Target, an Arm DNA-binding domain-containing protein from Bacteroidales: MATFKAIVLKTEKHLKQDGTTNIKIRIYHNGSTQYIATKHYIEPNLLLNSGNITETAPFAEKLNFDLTNTIQEFRSVVIGLGTKRLSLMSCIEVKDHISAAMEPEYEFIDFVNYSQKIIEKTKKRENI

Starting minibinder, 79 residues: NYSVEEIEEILKRYKKYFKSDEDYEDAKDFLMDLVRMRALQGKDANVLSKEEMEDLLQFIGKLVKPEGKEELKKALRGQ

The predicted pose of the binder on its target:
């Protein structure tokens, strides 16, 4: 089963000049880890190891609410796949599925342009 | 099936074998996320399946010091 947690990456290369870093959702599935960036930035020490923002941080209640809602959306997407299909997916495939489901044009992308083979073979196009 | 309460007790008993307190808390957070997923699916949240236990063991394997790894895994599987 896929699991989710809000985290920050601790290396200095992820730290902005104002001392904040991007909050990511860690996806763990089938022995592998993937990350989805949120739109939120925080000083690393204000994100507790639990994935909760300390109550003393500015806008802590709103940020915690937004992170919880994001994780619940990811859980709902994964539950919608069903246990059998999920067990056959890699962590990268789970990440890609969640990312597509969060986009307004998921059905368009899935129907018109999405192909497992073509997407894998056209990774150069995704760099644009 | 594996009891979540017993898993929590075993993780606490073997806390000293985790590489850090942060890794111990991460193992607990992973367990609780498995429990939340079961609850959302309408399953019994007091237990894990065999597959979910193996997911937990795989995840915690990199969180535990080498000298405690096999002992912790044996304790978790032996409930």
């Amino acid at each position: 089963m896929a699991t989710f947690k809000a985290i920050v990456l601790k290396t200095e290369k992820h730290l902005k000049q104002d001392g904040t870093t991007n909050i990511k959702i860690r996806i763990y599935h089938n022995g592998s880890t993937q990350y989805i960036a949120t739109k939120h930035y925080i000083e690393p020490n204000l994100l507790l190891n639990s994935g909760n923002i300390t109550e003393t941080a500015p806008f802590a209640e709103k940020l915690n609410f937004d992170l919880t809602n994001t994780i619940q959306e990811f859980r709902s997407v994964v539950i919608g796949l069903g246990t059998k299909r999920l067990s056959l997916m890699s962590c990268i495939e789970v990440k890609d599925h969640i990312s597509a489901a969060m986009e307004p044009e998921y059905e368009f992308i899935d129907f018109v342009n999405y192909s497992q083979k073509i997407i894998e073979k056209t990774k150069k196009r995704e760099n644009i | 099936n594996y009891s979540v309460e017993e898993i929590e007790e075993i993780l606490k008993r073997y806390k000293k074998y985790f590489k850090s307190d942060e890794d111990y808390e991460d193992a607990k957070d992973f367990l609780m996320d498995l429990v939340r997923m079961r609850a959302l699916q309408g399953k019994d949240a007091n237990v894990l399946s065999k597959e979910e236990m193996e997911d937990l063991l795989q995840f915690i394997g990199k969180l535990v010091k080498p000298e405690g790894k096999e002992e912790l895994k044996k304790a978790l599987r032996g409930q």

Every structure and binding outcome here was computed, and nothing was measured.

Round 1 made D29E and D33M in helix 2 of the starting design, the first reference. Binder D29 had a salt bridge to target K5, while D33 touched target T3, hydrogen-bonded to the F4 backbone and paired with R75. With both mutations in place, predicted engagement was far worse, and no reliable binding pose emerged. Methionine could replace neither polar bond of D33, a plausible cause, though D29E may have contributed.

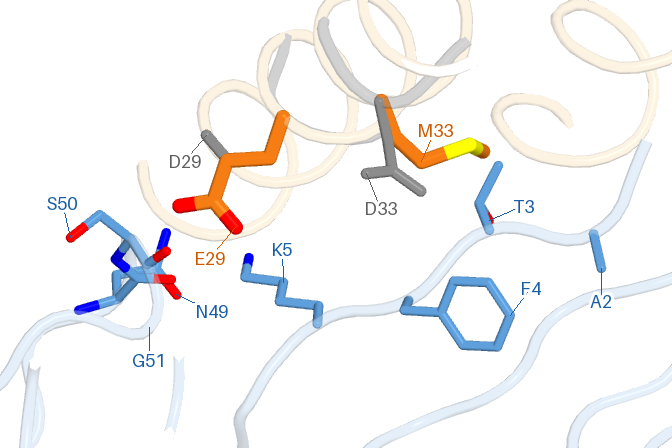
D29E and D33M laid onto the reference pose near target T3, F4 and K5, with old side chains gray, new ones orange and target residues blue. Throughout, dashed lines are the polar contacts of just the one model drawn; a bond that most other predictions lack is treated as absent in the text.

Round 2 tried L34F, where the binder's helix 2 leucine rested on target T3. With this mutation, the hold on the target was predicted to loosen. The ring lay against target M1 instead, and binder Q58 lost its contact with target G31. In these surroundings, the larger side chain may have lacked room to settle on T3.

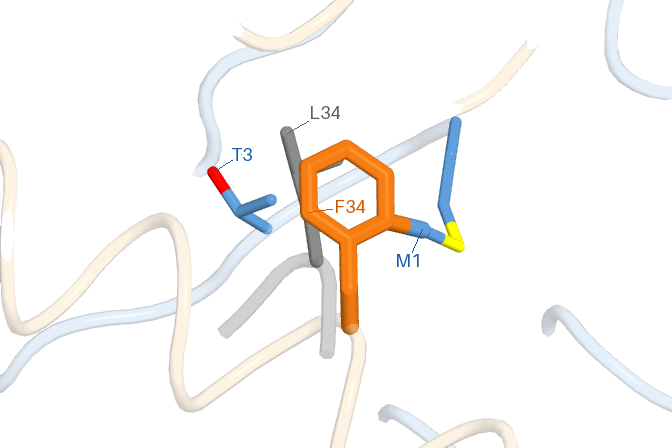
L34F with target M1 and T3.

Round 3 combined D33W and L34Y, replacing two binder residues that touched target T3, one of which also bonded to F4 and R75. For this variant, the modelled interface bound far worse, with no trustworthy placement on the target. Lost charge and crowding by two adjacent rings were both possible explanations.

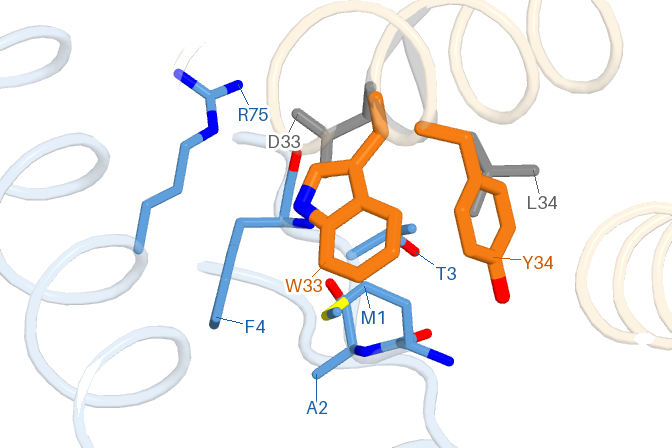
D33W and L34Y laid onto the reference pose near target T3, F4 and R75.

Round 4 paired F30Y with Q41N in helix 2. Binder F30 had packed against target T3 and Y28, and Q41 against I79. For predicted binding, the pair was very harmful, leaving the pose uncertain. The added hydroxyl may have fitted poorly, or the shorter amide may have fallen short of I79.

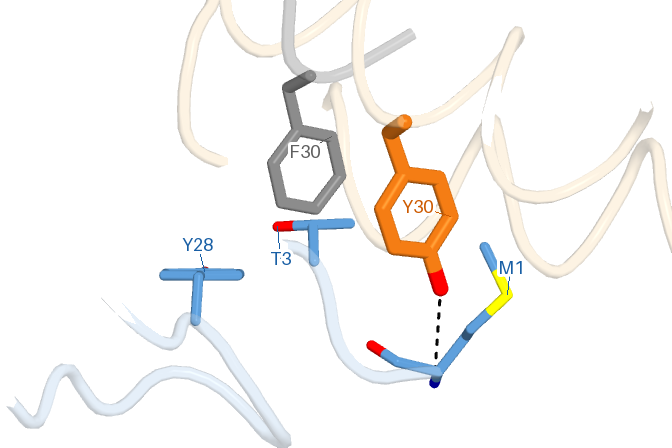
F30Y with target M1, T3 and Y28.

Round 5 introduced M37E and Q58L. Binder M37 sat among target M1, R75, V78 and I79, while Q58, in helix 3, hydrogen-bonded to the target G31 backbone. The model indicated a much weaker interface and found no dependable pose. Burying a carboxylate in a largely nonpolar patch was probably costly, although the leucine also removed a hydrogen-bonding group.

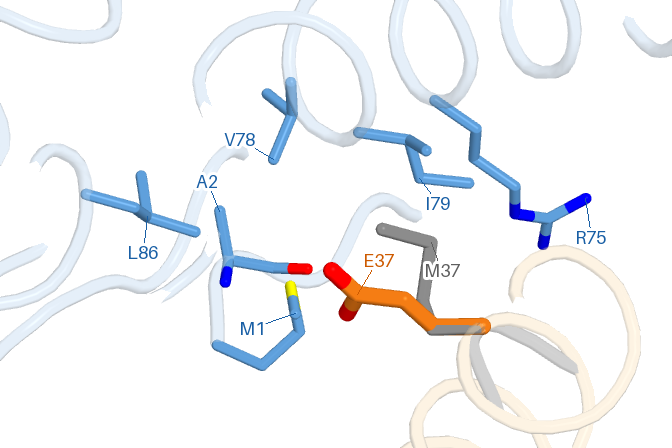
M37E laid onto the reference pose near target M1, R75, V78 and I79.

Round 6 made D33Q and K43N. Binder D33 bridged target F4 and R75, whereas K43, in a loop, only grazed target T83. The computed verdict was strongly detrimental, and the complex could not be placed with confidence. Given how little K43 touched, neutralizing position 33 was the likelier cause.

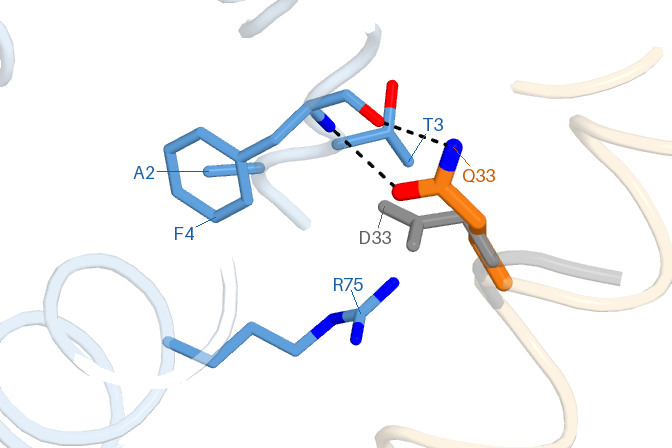
D33Q with target T3, F4 and R75.

Round 7 tested E22A with M37V. Binder E22 met target N49 through packing and a backbone hydrogen bond, and M37 reached into the patch around target V78. With these mutations in place, the target was predicted to be engaged far worse, in no well-defined orientation. Short, branched valine suits helices poorly and may have left the patch unfilled, but the trimming of E22 could also have mattered.

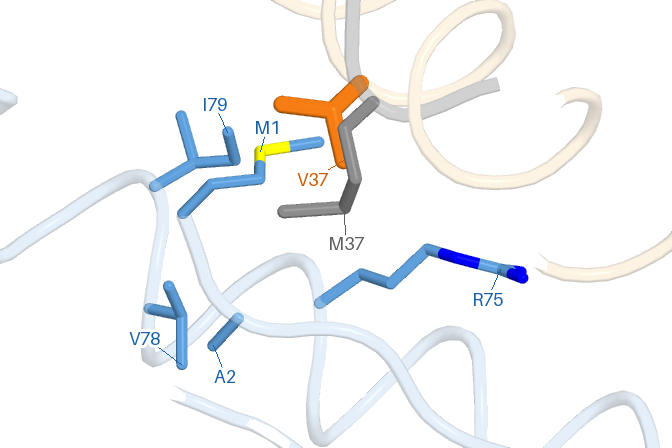
M37V with target M1, R75, V78 and I79.

Round 8 combined D26Q and Q58L. Binder D26, in helix 2, formed salt bridges with target K5 and R26, and Q58 bonded to target G31. With both mutations present, the hold was expected to loosen greatly, and no credible pose remained. Giving up a charge shared by two basic partners seemed a likely cost, though Q58L was never tested alone.

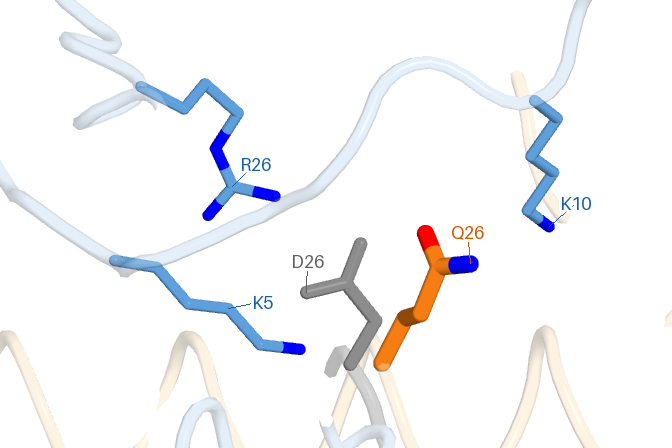
D26Q with target K5, K10 and R26.

Round 9 tried D26E by itself, lengthening the binder acid that paired with target K5 and R26. For this variant, the predicted interface bound far worse and lacked a reliable arrangement. Since the charge was preserved, the site apparently also needed the short reach of aspartate.

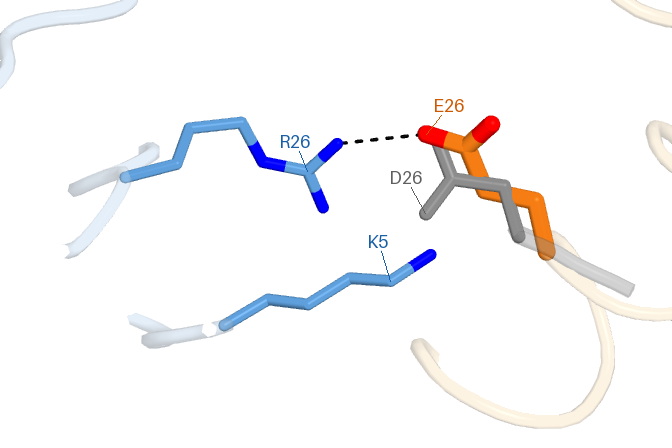
D26E with target K5 and R26.

Round 10 made L34T at the binder's contact with target T3. For predicted binding, the mutation was essentially inconsequential, and it was not kept. Threonine only brushed T3, and binder Q58 lost its hydrogen bond to target G31. Neither that bond nor the leucine's packing seemed to contribute much.

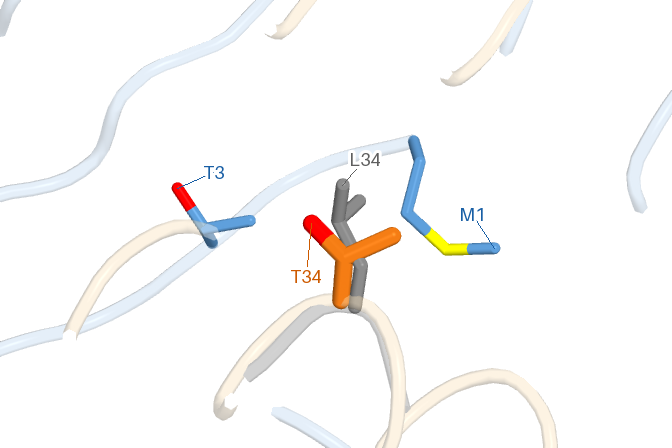
L34T with target M1 and T3.

Round 11 tested L40K, where the binder's helix 2 leucine lay against target R75 and I79. The model pointed to a greatly weakened interface, without a convincing pose. Lysine would have put a positive charge beside both an arginine and a hydrophobic side chain, probably a poor match for each.

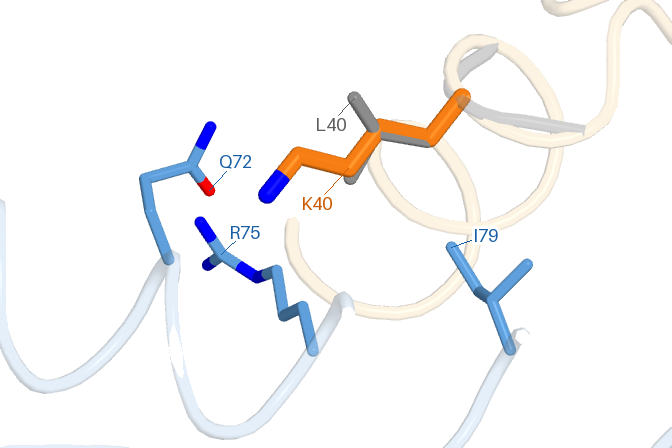
L40K laid onto the reference pose near target Q72, R75 and I79.

Round 12 reversed a charge in helix 2 with E25R. Binder E25 had made only glancing contact with target N49. The predicted verdict was detrimental. Arginine found no stable partner, and binder E22 lost its backbone hydrogen bond to target N49. Extra positive charge may have been unwelcome opposite a basic target surface.

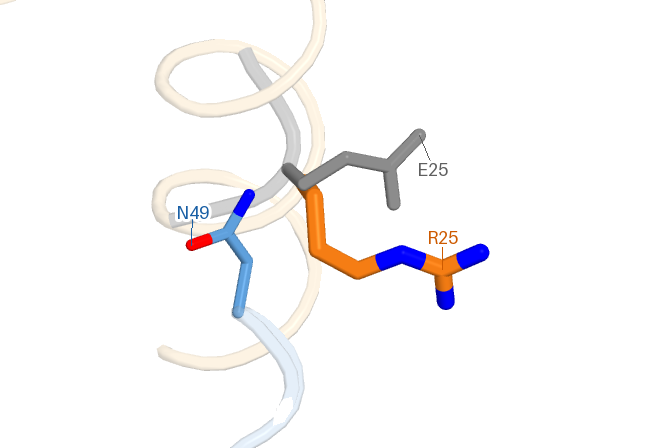
E25R with target N49.

Round 13 brought in Q41M and E52D. Binder Q41 had touched target I79, and E52, in helix 3, had no consistent contact. With the pair in place, the target was predicted to be engaged better, and this variant became the reference. Binder M41 spread across target M1, V78 and I79, while D52 just reached M1. Binder L34 gained target M1, M37 traded I79 for F4, and Q58 lost its hydrogen bond to G31. Fuller coverage of the nonpolar patch was a plausible explanation, though the two mutations were not separated.

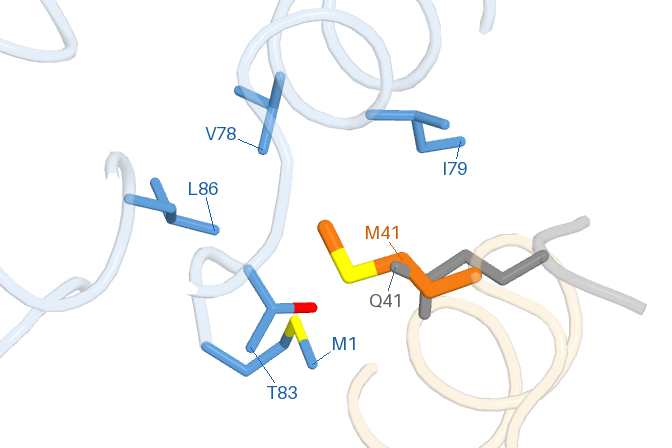
Q41M with target M1, V78, I79 and L86.

Round 14 made D33E, extending the binder acid that touched target T3 and bonded to F4 and R75. With this mutation, the hold was predicted to tighten, so it joined Q41M and E52D in the reference. Glutamate kept the backbone hydrogen bond and salt bridge and added packing against F4, while binder L34 left target M1. The extra methylene probably let the carboxylate reach both partners more comfortably.

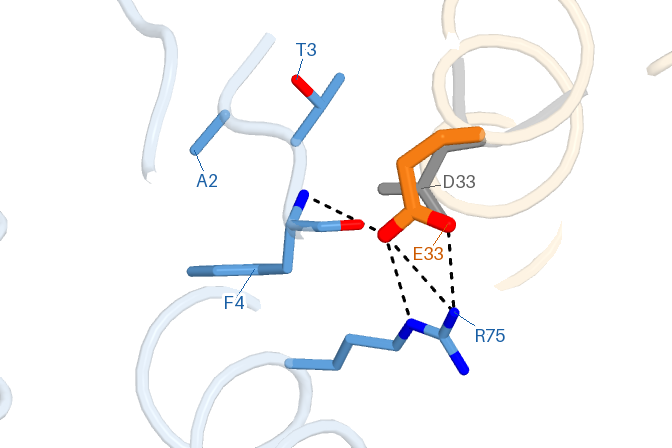
D33E with target T3, F4 and R75.

Round 15 tried E33Q, removing the charge from the binder glutamate lodged among target T3, F4 and R75. For this variant, the modelled interface bound far worse. Glutamine still touched T3, but lost F4 and offered R75 only a hydrogen bond. Binder M37 came away from target F4 and V78, and D29 stopped packing on K5, although L34 regained M1. With size nearly unchanged, the missing charge was the likely cause.

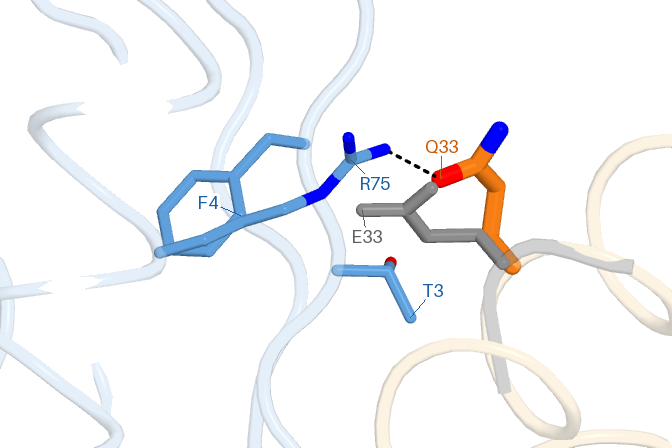
E33Q with target T3, F4 and R75.

Round 16 combined F30T and L34F, one helical turn apart. Binder F30 had covered target T3 and Y28, and L34 had touched T3. For predicted binding, the pair was beneficial, and both mutations entered the reference. Binder T30 hydrogen-bonded to target R26, and F34 packed against M1, T3 and Y28. In helix 3, binder D55 exchanged its bond to target M1 for bonds to Y28 and the N30 backbone, while D29 and E33 shed some packing.

L34F alone had been unfavorable in round 2, so shrinking residue 30 may have freed room for the ring to take over the old phenylalanine's contacts. That remained an inference, since F30T was not tested alone and the reference had changed in between.

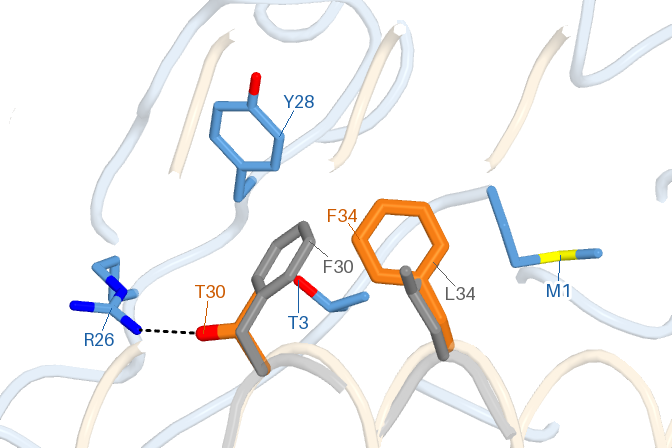
F30T and L34F with target M1, T3, R26 and Y28.

Round 17 tested E33Q on the updated reference, where binder E33 still touched target T3 and bonded to F4 and R75. The model indicated a far weaker interface. Glutamine kept T3 and the F4 backbone bond but lost R75. The links from binder D29 to target K5, T30 to R26 and F34 to Y28 also disappeared. The R75 salt bridge apparently helped seat the whole helix.

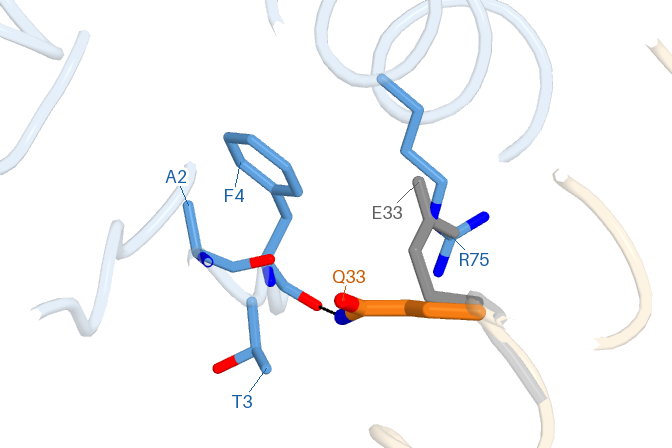
E33Q near target T3, F4 and R75, with the old binder laid onto the new pose.

The best design was the round 16 variant, carrying F30T, D33E, L34F, Q41M and E52D. It was predicted to bind far better than the start, with a confidently modelled interface.

Final sequence: NYSVEEIEEILKRYKKYFKSDEDYEDAKDTLMEFVRMRALMGKDANVLSKEDMEDLLQFIGKLVKPEGKEELKKALRGQ

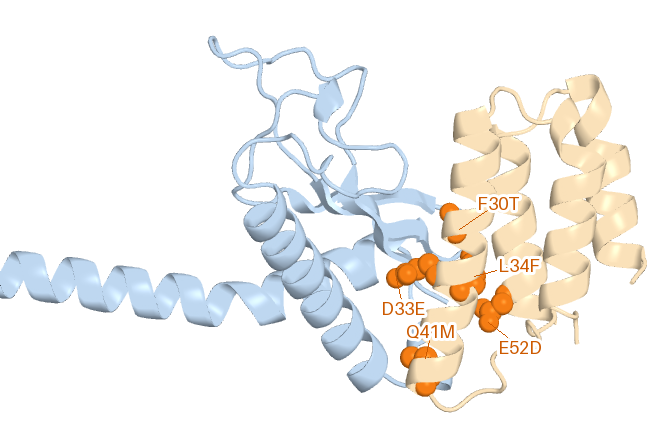
The whole final complex, with the target pale blue, the binder pale orange and side chains that differ from the start as orange spheres.

Overall, the predictions favored a binder whose helix 2 offered acids to the target's basic residues. Binder position 33 needed a carboxylate, preferably glutamate, to join target R75 and the F4 backbone. Position 26 favored aspartate opposite target K5 and R26, with D29 adding another salt bridge to K5.

Further along that helix, the predictions favored flexible nonpolar side chains, with binder M37, L40 and M41 covering the patch formed by target M1, V78 and I79. Around target T3 and Y28, they favored a phenylalanine at binder position 34 together with a small polar threonine at 30, while D55 and F59 in helix 3 also held Y28.

The predictions argued against neutralizing position 33, lengthening the acid at 26, placing positive charge at 25 or 40, and adding a ring at 34 while 30 was still bulky. Charged or short residues at 37 and a neutral residue at 26 also looked unfavorable, though those were seen only alongside other mutations.